# Tuning a helical minibinder against a CHAT domain-containing protein

The starting design is a 67-residue minibinder that rests its first and third helices against a CHAT domain-containing protein from Bacteroidales.

Target sequence: MKDGIICIETEWEHTVKGNRIALHTESLLSFLEKSWNCNVIYRRVATKAELQYYLDRFRNVEYGDYSIFYLSFHGDTHSISLEGEKRDDKIVTLKDLSIMAKGLFTNKFVHFSSCRTLLGSSREIENFKSDTGASYVSGYTKSVDGILSAINDIAYFDQIFRYKKKKALVTTSMEKYYLGLDEKLGFKI

Starting binder sequence: SRERRRRRIRRRHDRLVQRIADSDDDDGAISDEIRQELEQLLQDMDALDPNGDPKIRRSVHRMLAMR

Predicted complex (target, then binder):
């Protein structure tokens, strides 16, 4: 059975000069798609309403074969941010997201490709897992360079596919081969 | 020798990792046989050096938590 990645990425700020920063995500996904023959869904969101729309769409059982939710956003402690929102709606905490995605992540790997989102108390992460059903939540506890985090994202997803989603083996492998990079980034699983 | 026993521990660990990886069990459960081997490996590691091989020790505990 073919597995897959659902990637939701913030719409990065564009200027009148058409600057589109951090577009490496599609190339990363293409590489994994070709390397592991997996399915890929890629969607960009700017607003909280758009994020909620796609989260609701992905509740449908037809998306059940996608084991990985890859969330690429600006981040901070226990939060992500939305490029197209202002003030109170710009920051989506893990608590906010757990309400929006309640039960959605049952048996899923949820990976935050965002700075500092997993920094802080494990209680907030455990509450998020409990509320959303997520089997595994991963991300970074430090401010991360975009290229280095992309390299670690590839390594992590490669280990998930290589070890058939057996987290104990994935974690062991990441620690064996990528410890230096993971420590630099504050990678947490 | 202590060095020889440490190499044997690493080899036993690597073989257990491969056996679990090759398993067709899709929810990550491990067999009673593998669980017993992991428990024995942990005992042998403790007998050699209770503070030794911290990466392997963490790995064994992760695998034992698979149910």
């Amino acid at each position: 059975m073919k597995d897959g990645i659902i990637c939701i990425e913030t719409e990065w700020e564009h200027t009148v000069k058409g600057n589109r920063i951090a577009l490496h995500t599609e190339s990363l996904l293409s590489f994994l798609e070709k390397s592991w023959n997996c399915n890929v869904i890629y969607r960009r969101v700017a607003t909280k309403a758009e994020l909620q729309y796609y989260l609701d769409r992905f509740r449908n059982v037809e998306y059940g074969d996608y084991s990985i939710f890859y969330l690429s956003f600006h981040g901070d402690t226990h939060s992500i941010s939305l490029e197209g929102e202002k003030r109170d709606d710009k920051i989506v905490t893990l608590k906010d997201l757990s309400i929006m995605a309640k039960g959605l992540f049952t048996n899923k790997f949820v990976h935050f490709s965002s700075c500092r989102t997993l920094l802080g108390s494990s209680r907030e992460i455990e509450n998020f897992k409990s509320d959303t059903g997520a089997s595994y939540v991963s991300g970074y506890t430090k401010s991360v360079d975009g290229i280095l985090s992309a390299i670690n994202d590839i390594a992590y997803f490669d280990q998930i596919f290589r070890y058939k989603k057996k987290k104990a083996l994935v974690t062991t492998s990441m620690e064996k081969y990528y410890l230096g990079l993971d420590e630099k980034l504050g990678f947490k699983i | 020798s202590r060095e020889r026993r440490r190499r044997r521990i690493r080899r036993r660990h690597d073989r257990l990792v491969q056996r679990i990886a090759d398993s067709d069990d899709d929810d990550g459960a491990i067999s009673d046989e593998i669980r017993q081997e992991l428990e024995q490996l942990l005992q042998d590691m403790d007998a050699l050096d209770p503070n030794g091989d911290p990466k392997i020790r963490r790995s064994v505990h992760r695998m034992l938590a698979m149910r």

On helix 1 of the binder, I20 and A21 lie against the target's L169 and Y163, while the backbones of I20 and the loop residue S23 accept hydrogen bonds from target K166. Helix 3 follows a target helix, with binder M63 on L169, M66 on A168, S59 on T172, and K55 and R58 at E175. Binder R62 spans this stretch, touching A168 and T171, hydrogen-bonding to T172 and forming a salt bridge with E175.

All structures and outcomes here are computed predictions of the interface, and none has been tested by experiment. Each variant is built on, and compared with, the best design so far, called the parent sequence. Substitutions always refer to the binder.

## 1. R62K/M66Y

R62K/M66Y is a large predicted loss. The binder no longer settles into a reliable pose, so its new contacts cannot be read. Lysine keeps the charge of R62 but lacks the broad guanidinium group suited to engaging target T172 and E175 together. Tyrosine also puts a stiff ring where methionine lay against target A168. Either change could be responsible.

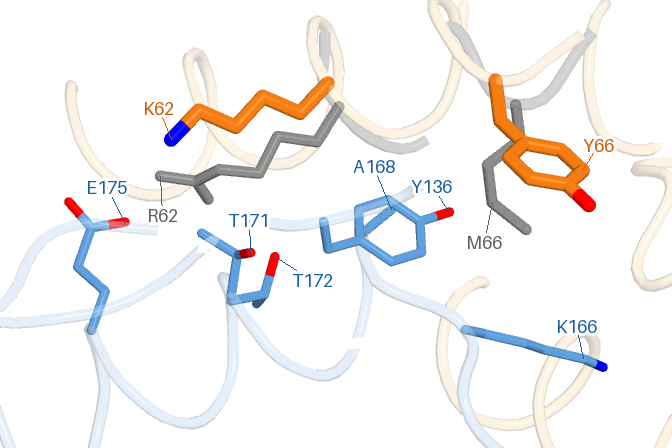
R62K/M66Y laid onto the parent pose near target A168, T171, T172 and E175, with old side chains gray, new ones orange and target residues blue. Here and below, any dashes link polar atoms that lie close in one sampled model; some don't hold up in repeat predictions, and the text doesn't count them.

## 2. K55R/R58N/R62W

The combination K55R/R58N/R62W is predicted to be severely damaging, and again the placement is uncertain. All three positions face target E175 from helix 3. Neither asparagine nor tryptophan can form the salt bridges that R58 and R62 made, and an arginine at 55 apparently cannot make up for them.

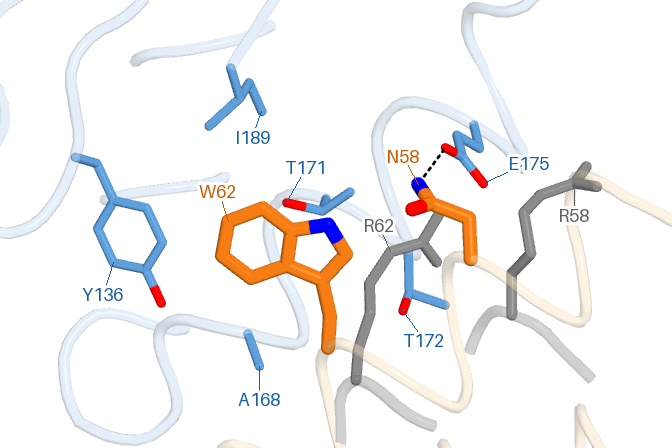
R62W and R58N beside target A168, T171, T172 and E175.

## 3. S23Q

S23Q is predicted to be tolerated, with no real change, and the parent sequence stays. This loop position bonds to target K166 through its backbone both before and after. Glutamine offers the same backbone as serine, which probably explains the indifference.

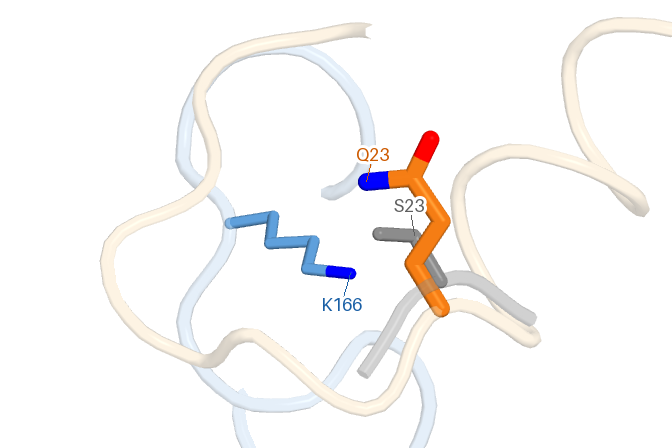
S23Q next to target K166.

## 4. A21N/K55F

A21N/K55F brings a large predicted gain and becomes the parent sequence. On helix 1, A21 touched only target Y163, whereas N21 also reaches L169 and makes a backbone hydrogen bond to K164. On helix 3, K55 lay against target E175 without a salt bridge, and F55 now covers T172, E175 and K176.

An aromatic ring can sit on threonine's methyl group and the carbon stems of charged residues, so even a polar surface can offer it a seat. Both substitutions broaden the interface, and the credit cannot be divided. Binder S23 loses its bond to K166 along the way.

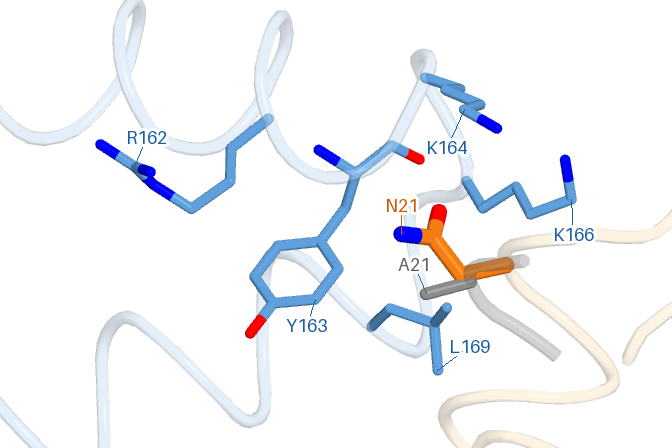
A21N among target R162, Y163, K164, K166 and L169.

## 5. R58K

On its own, R58K is expected to hurt. Lysine still forms the salt bridge with target E175, but the neighboring binder residue S59 loses its hydrogen bond to T172. Charge alone is evidently not enough. Arginine's longer reach and wider bonding group may hold helix 3 in a better position.

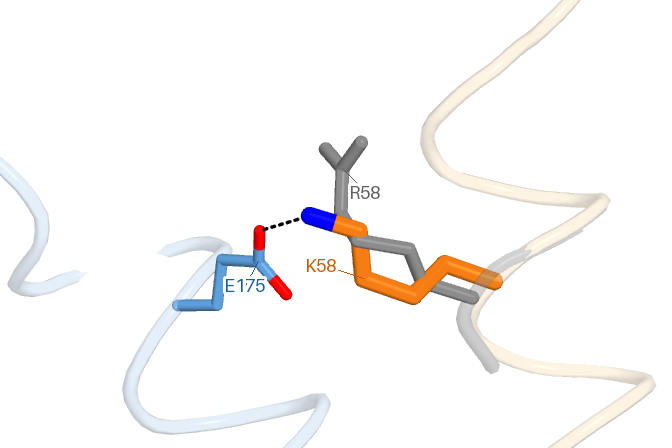
R58K facing target E175.

## 6. S23K/R58N

S23K/R58N is inferior by the score. Where S23 only grazed target K166, K23 makes a backbone hydrogen bond to it, but the short, neutral N58 gives up the E175 salt bridge and finds no lasting replacement. That lost bridge is the likelier cause, given the sensitivity of position 58 in variant 5.

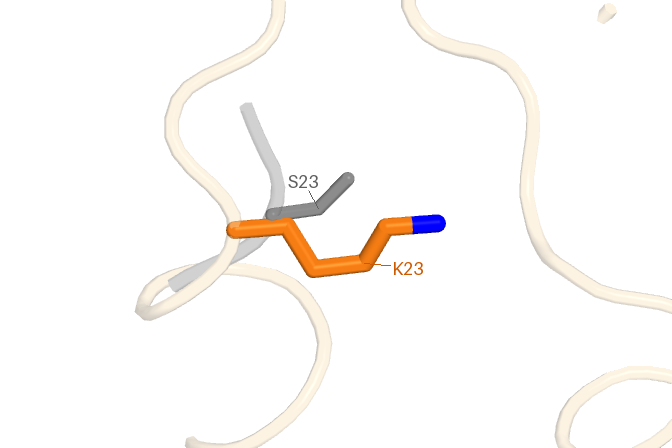
S23K, with no target residue close enough to be drawn.

## 7. I20F/R58E/R62V

I20F/R58E/R62V is predicted to be very harmful, leaving no dependable pose. Both arginines that paired with target E175 are gone, and E58 would put a like charge beside it. Phenylalanine may also crowd the spot where I20 met target K166 and L169, although the helix 3 changes could suffice to explain the result.

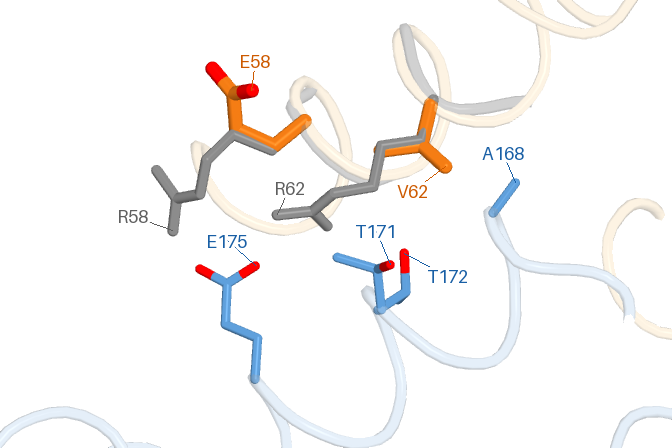
R62V and R58E laid onto the parent pose near target A168, T171, T172 and E175.

## 8. N21D/S59V/R62H

A large predicted loss follows from N21D/S59V/R62H, and the binder's position becomes unclear. Valine lacks the hydroxyl with which S59 bonded to target T172. Histidine is shorter than arginine and mostly uncharged, making it a poor partner for E175. Aspartate also brings a charge to N21's place against target Y163 and L169, so there are several plausible culprits.

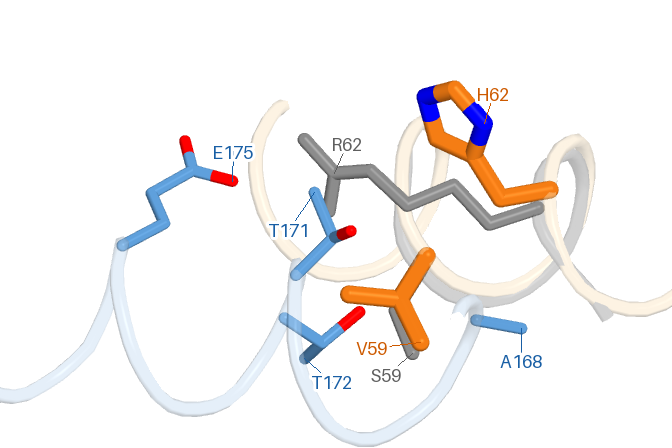
R62H and S59V laid onto the parent pose beside target A168, T171, T172 and E175.

## 9. R58K/R62L

R58K/R62L is expected to hurt badly. R58K alone cost less and kept its pose, whereas this pair cannot be placed with confidence, which points to R62L as the added burden. Leucine might cover target A168 and T171, but it has no polar group for T172 or E175.

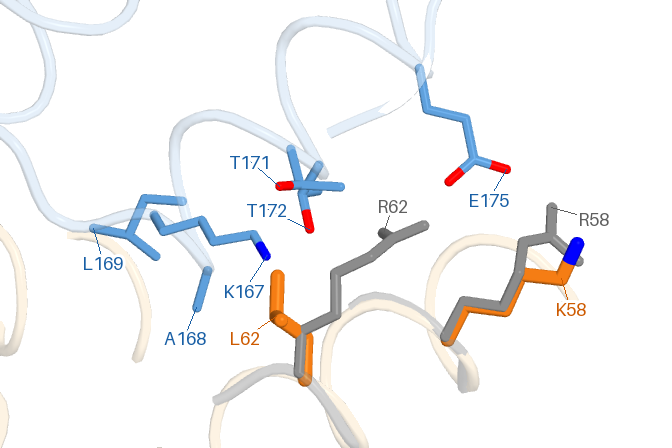
R62L and R58K laid onto the parent pose along target A168, T171, T172 and E175.

## 10. I20V/R62A

I20V/R62A is predicted to be damaging. A62 keeps only the contact with target A168, and the smaller V20 holds L169 but lets go of K166. Elsewhere, binder V17 leaves L169 and S59 loses its bond to T172. A new salt bridge from binder D14 to target K176 does not compensate.

A pose survives here without R62. The collapses in other variants may therefore also reflect the particular replacement or the accompanying substitutions.

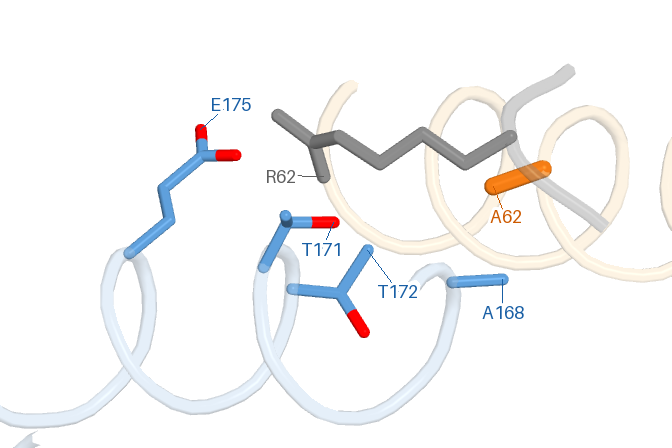
R62A opposite target A168, T171, T172 and E175.

## 11. S23T/A29P/Q43A

S23T/A29P/Q43A is predicted to be harmless but no real advance, so it is not carried forward. T23 hydrogen-bonds to target K166, while positions 29, in the loop, and 43, in helix 2, stay clear of the target. Binder D26 gains a backbone bond to K166 and D27 a bond to Y136. The contacts do not explain why these additions bring no benefit.

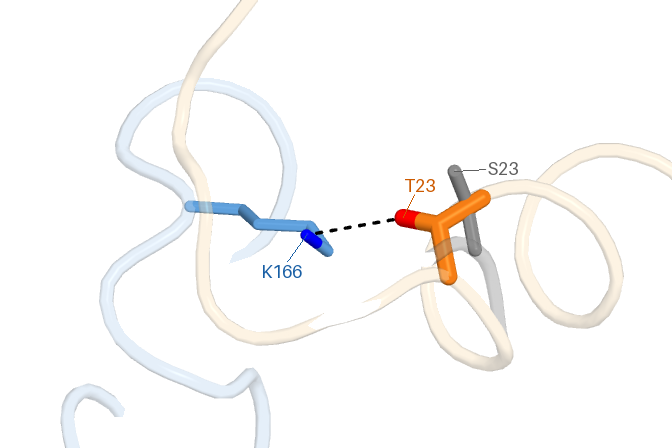
S23T beside target K166.

## 12. R58A

The single substitution R58A is a predicted loss. Alanine only brushes target E175, and the salt bridge disappears. Since lysine also falls short, the position seems to favor arginine's shape as well as its charge.

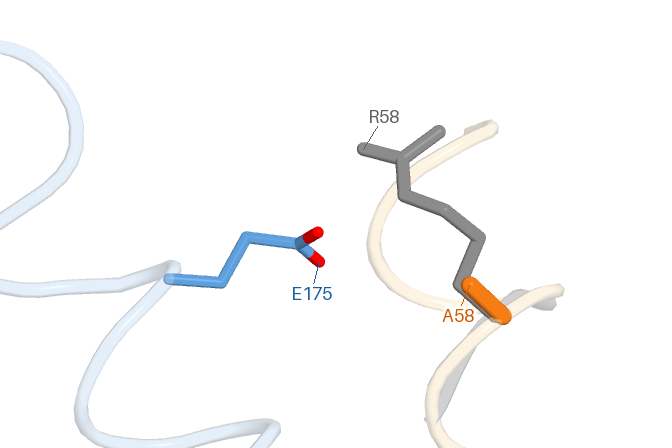
R58A across from target E175.

## 13. F55D/R58K

F55D/R58K is far inferior by the score. K58 still pairs with target E175, but D55 makes no steady contact where the ring covered T172, E175 and K176. The drop exceeds that of R58K alone, suggesting that position 55 matters in its own right. Aspartate both removes nonpolar surface and brings negative charge near E175.

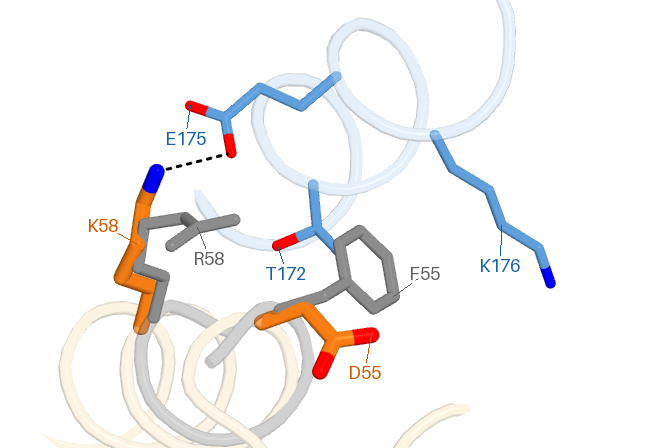
F55D and R58K near target T172, E175 and K176.

## 14. D26G

D26G is predicted to be advantageous and is adopted as the parent sequence. D26 had no stable contact, but G26 makes a backbone-to-backbone hydrogen bond with target K164 and a backbone bond to K166. Its neighbors engage too: binder S23 and the D24 backbone bond to K166, and D25 lies against K164. Binder S59 loses its bond to T172, so that bond is not essential.

An aspartate might look ideal near the target's lysine-rich loop. Glycine, however, permits backbone angles and close approaches that other residues resist, which probably lets the two loops fit together.

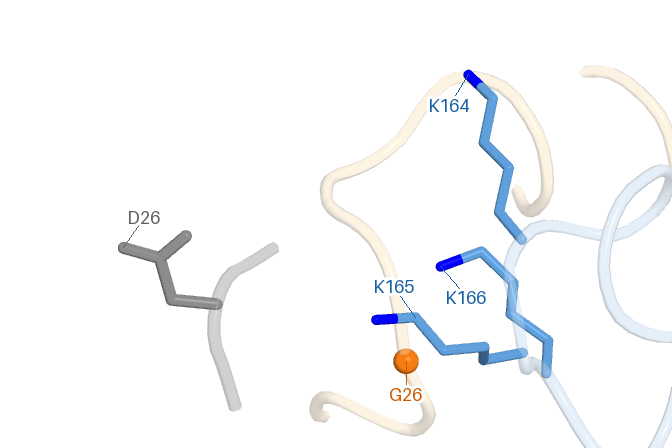
D26G at target K164, K165 and K166, with the old binder laid onto the new pose.

## 15. G26I/D27E/M63F

G26I/D27E/M63F is predicted to be strongly harmful. I26 loses glycine's bonds to target K164 and K166. In the parent sequence, D27 rests on K166 and bonds to Y136 and the K167 backbone, and E27 keeps none of this. Binder S23 and D24 also lose their former bonds to K166.

There are offsets: F63 adds target A168 to its L169 contact, the I20 and S23 backbones bond to K166, and S59 regains its bond to T172. The likely problem is that branched isoleucine and longer glutamate spoil the loop's close fit.

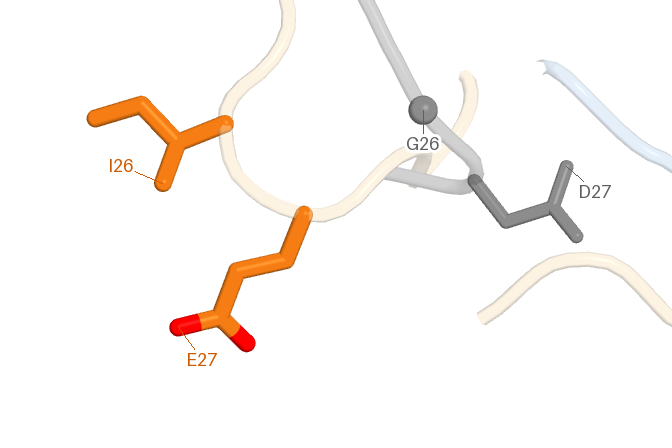
D27E and G26I, with the old binder laid onto the new pose and no target residue near enough to be drawn.

## 16. I20V/S23R/R58Y

With I20V/S23R/R58Y, the predicted loss is large and no clear pose emerges. Tyrosine cannot supply R58's salt bridge to target E175, and valine shortens a side chain that reached K166. Arginine at 23 would also place positive charge by that lysine. The individual costs cannot be separated.

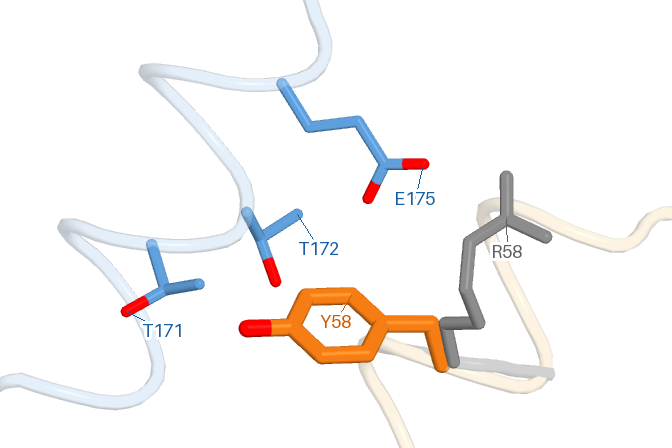
R58Y laid onto the parent pose near target T171, T172 and E175.

## 17. N21D/D25G/D27Q

N21D/D25G/D27Q is expected to hurt greatly, and the pose is again unresolved. In the parent sequence, N21 also bonds to the backbone of target R162, and aspartate lacks the amide donor suited to that role. Glycine removes D25's salt bridge with K165, while glutamine lengthens and neutralizes the D27 side chain that met Y136 and K167. Glycine's benefit at 26 need not carry over to its neighbor, whose side chain is in use.

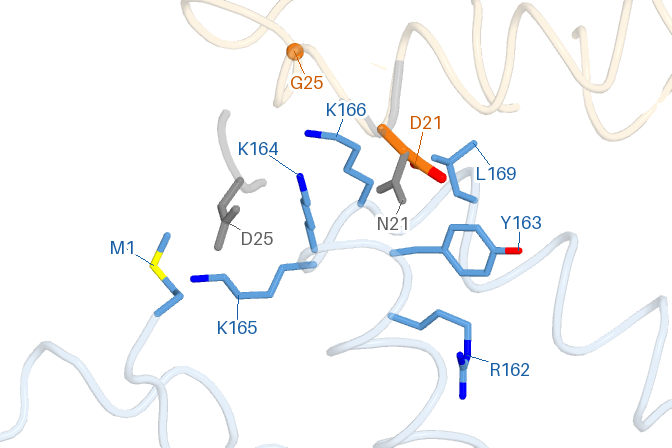
N21D and D25G laid onto the parent pose beside target R162, Y163, K164, K165 and L169.

## 18. D22E/S23T/V60I

D22E/S23T/V60I is predicted to be helpful and replaces the parent sequence. E22, at the end of helix 1, skims target K164 as D22 did, T23 keeps the hydrogen bond to K166, and position 60 stays off the target. Binder I20 even loses its contact with L169.

The contacts do not account for the gain. Glutamate and isoleucine generally suit helices better than aspartate and valine, so a steadier binder is one possibility.

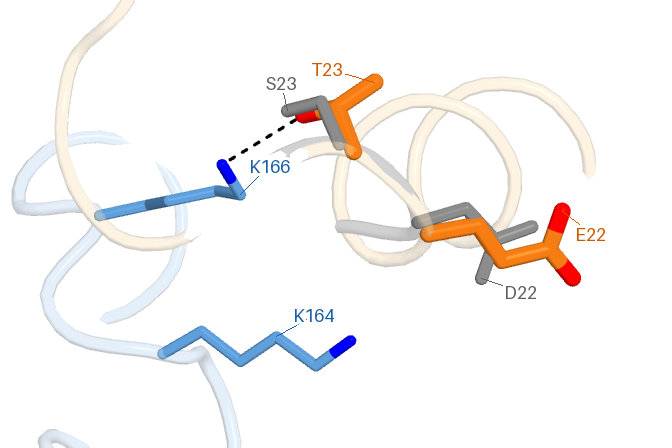
S23T and D22E near target K164 and K166.

## What this target wants from a binder

Variant 18 is the best design overall, carrying A21N/D22E/S23T/D26G/K55F/V60I. It is far superior to the start by the score, and its interface is predicted with confidence.

Final binder sequence: SRERRRRRIRRRHDRLVQRINETDDGDGAISDEIRQELEQLLQDMDALDPNGDPFIRRSIHRMLAMR

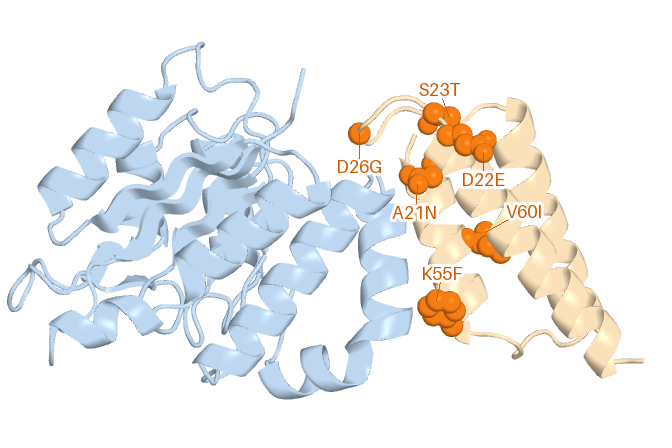
The final complex, with the target pale blue, the binder pale orange and the side chains that differ from the start as orange spheres.

Along the target helix, the predictions favor arginines at binder positions 58 and 62, both paired with E175, and a broad nonpolar side chain such as F55 over T172, E175 and K176. Every variant that replaces either arginine fares worse, although only position 58 is changed alone. Binder V17, M63 and M66 provide nonpolar cover for target L169 and A168, and the small S59 sits against T172.

At the target's lysine-rich loop, the predictions favor a close backbone fit, with glycine at binder position 26. Around it, the best design keeps I20 against K166, a neutral amide at 21 by R162 and Y163, and short acidic side chains at 25, for K165, and 27, for Y136 and K167. Position 23 is more forgiving, accepting serine, threonine or glutamine.

The predictions argue against treating lysine as equivalent to arginine, placing acidic residues near target E175, and adding bulk at binder positions 26 and 27, though the last two lessons rest on combined substitutions.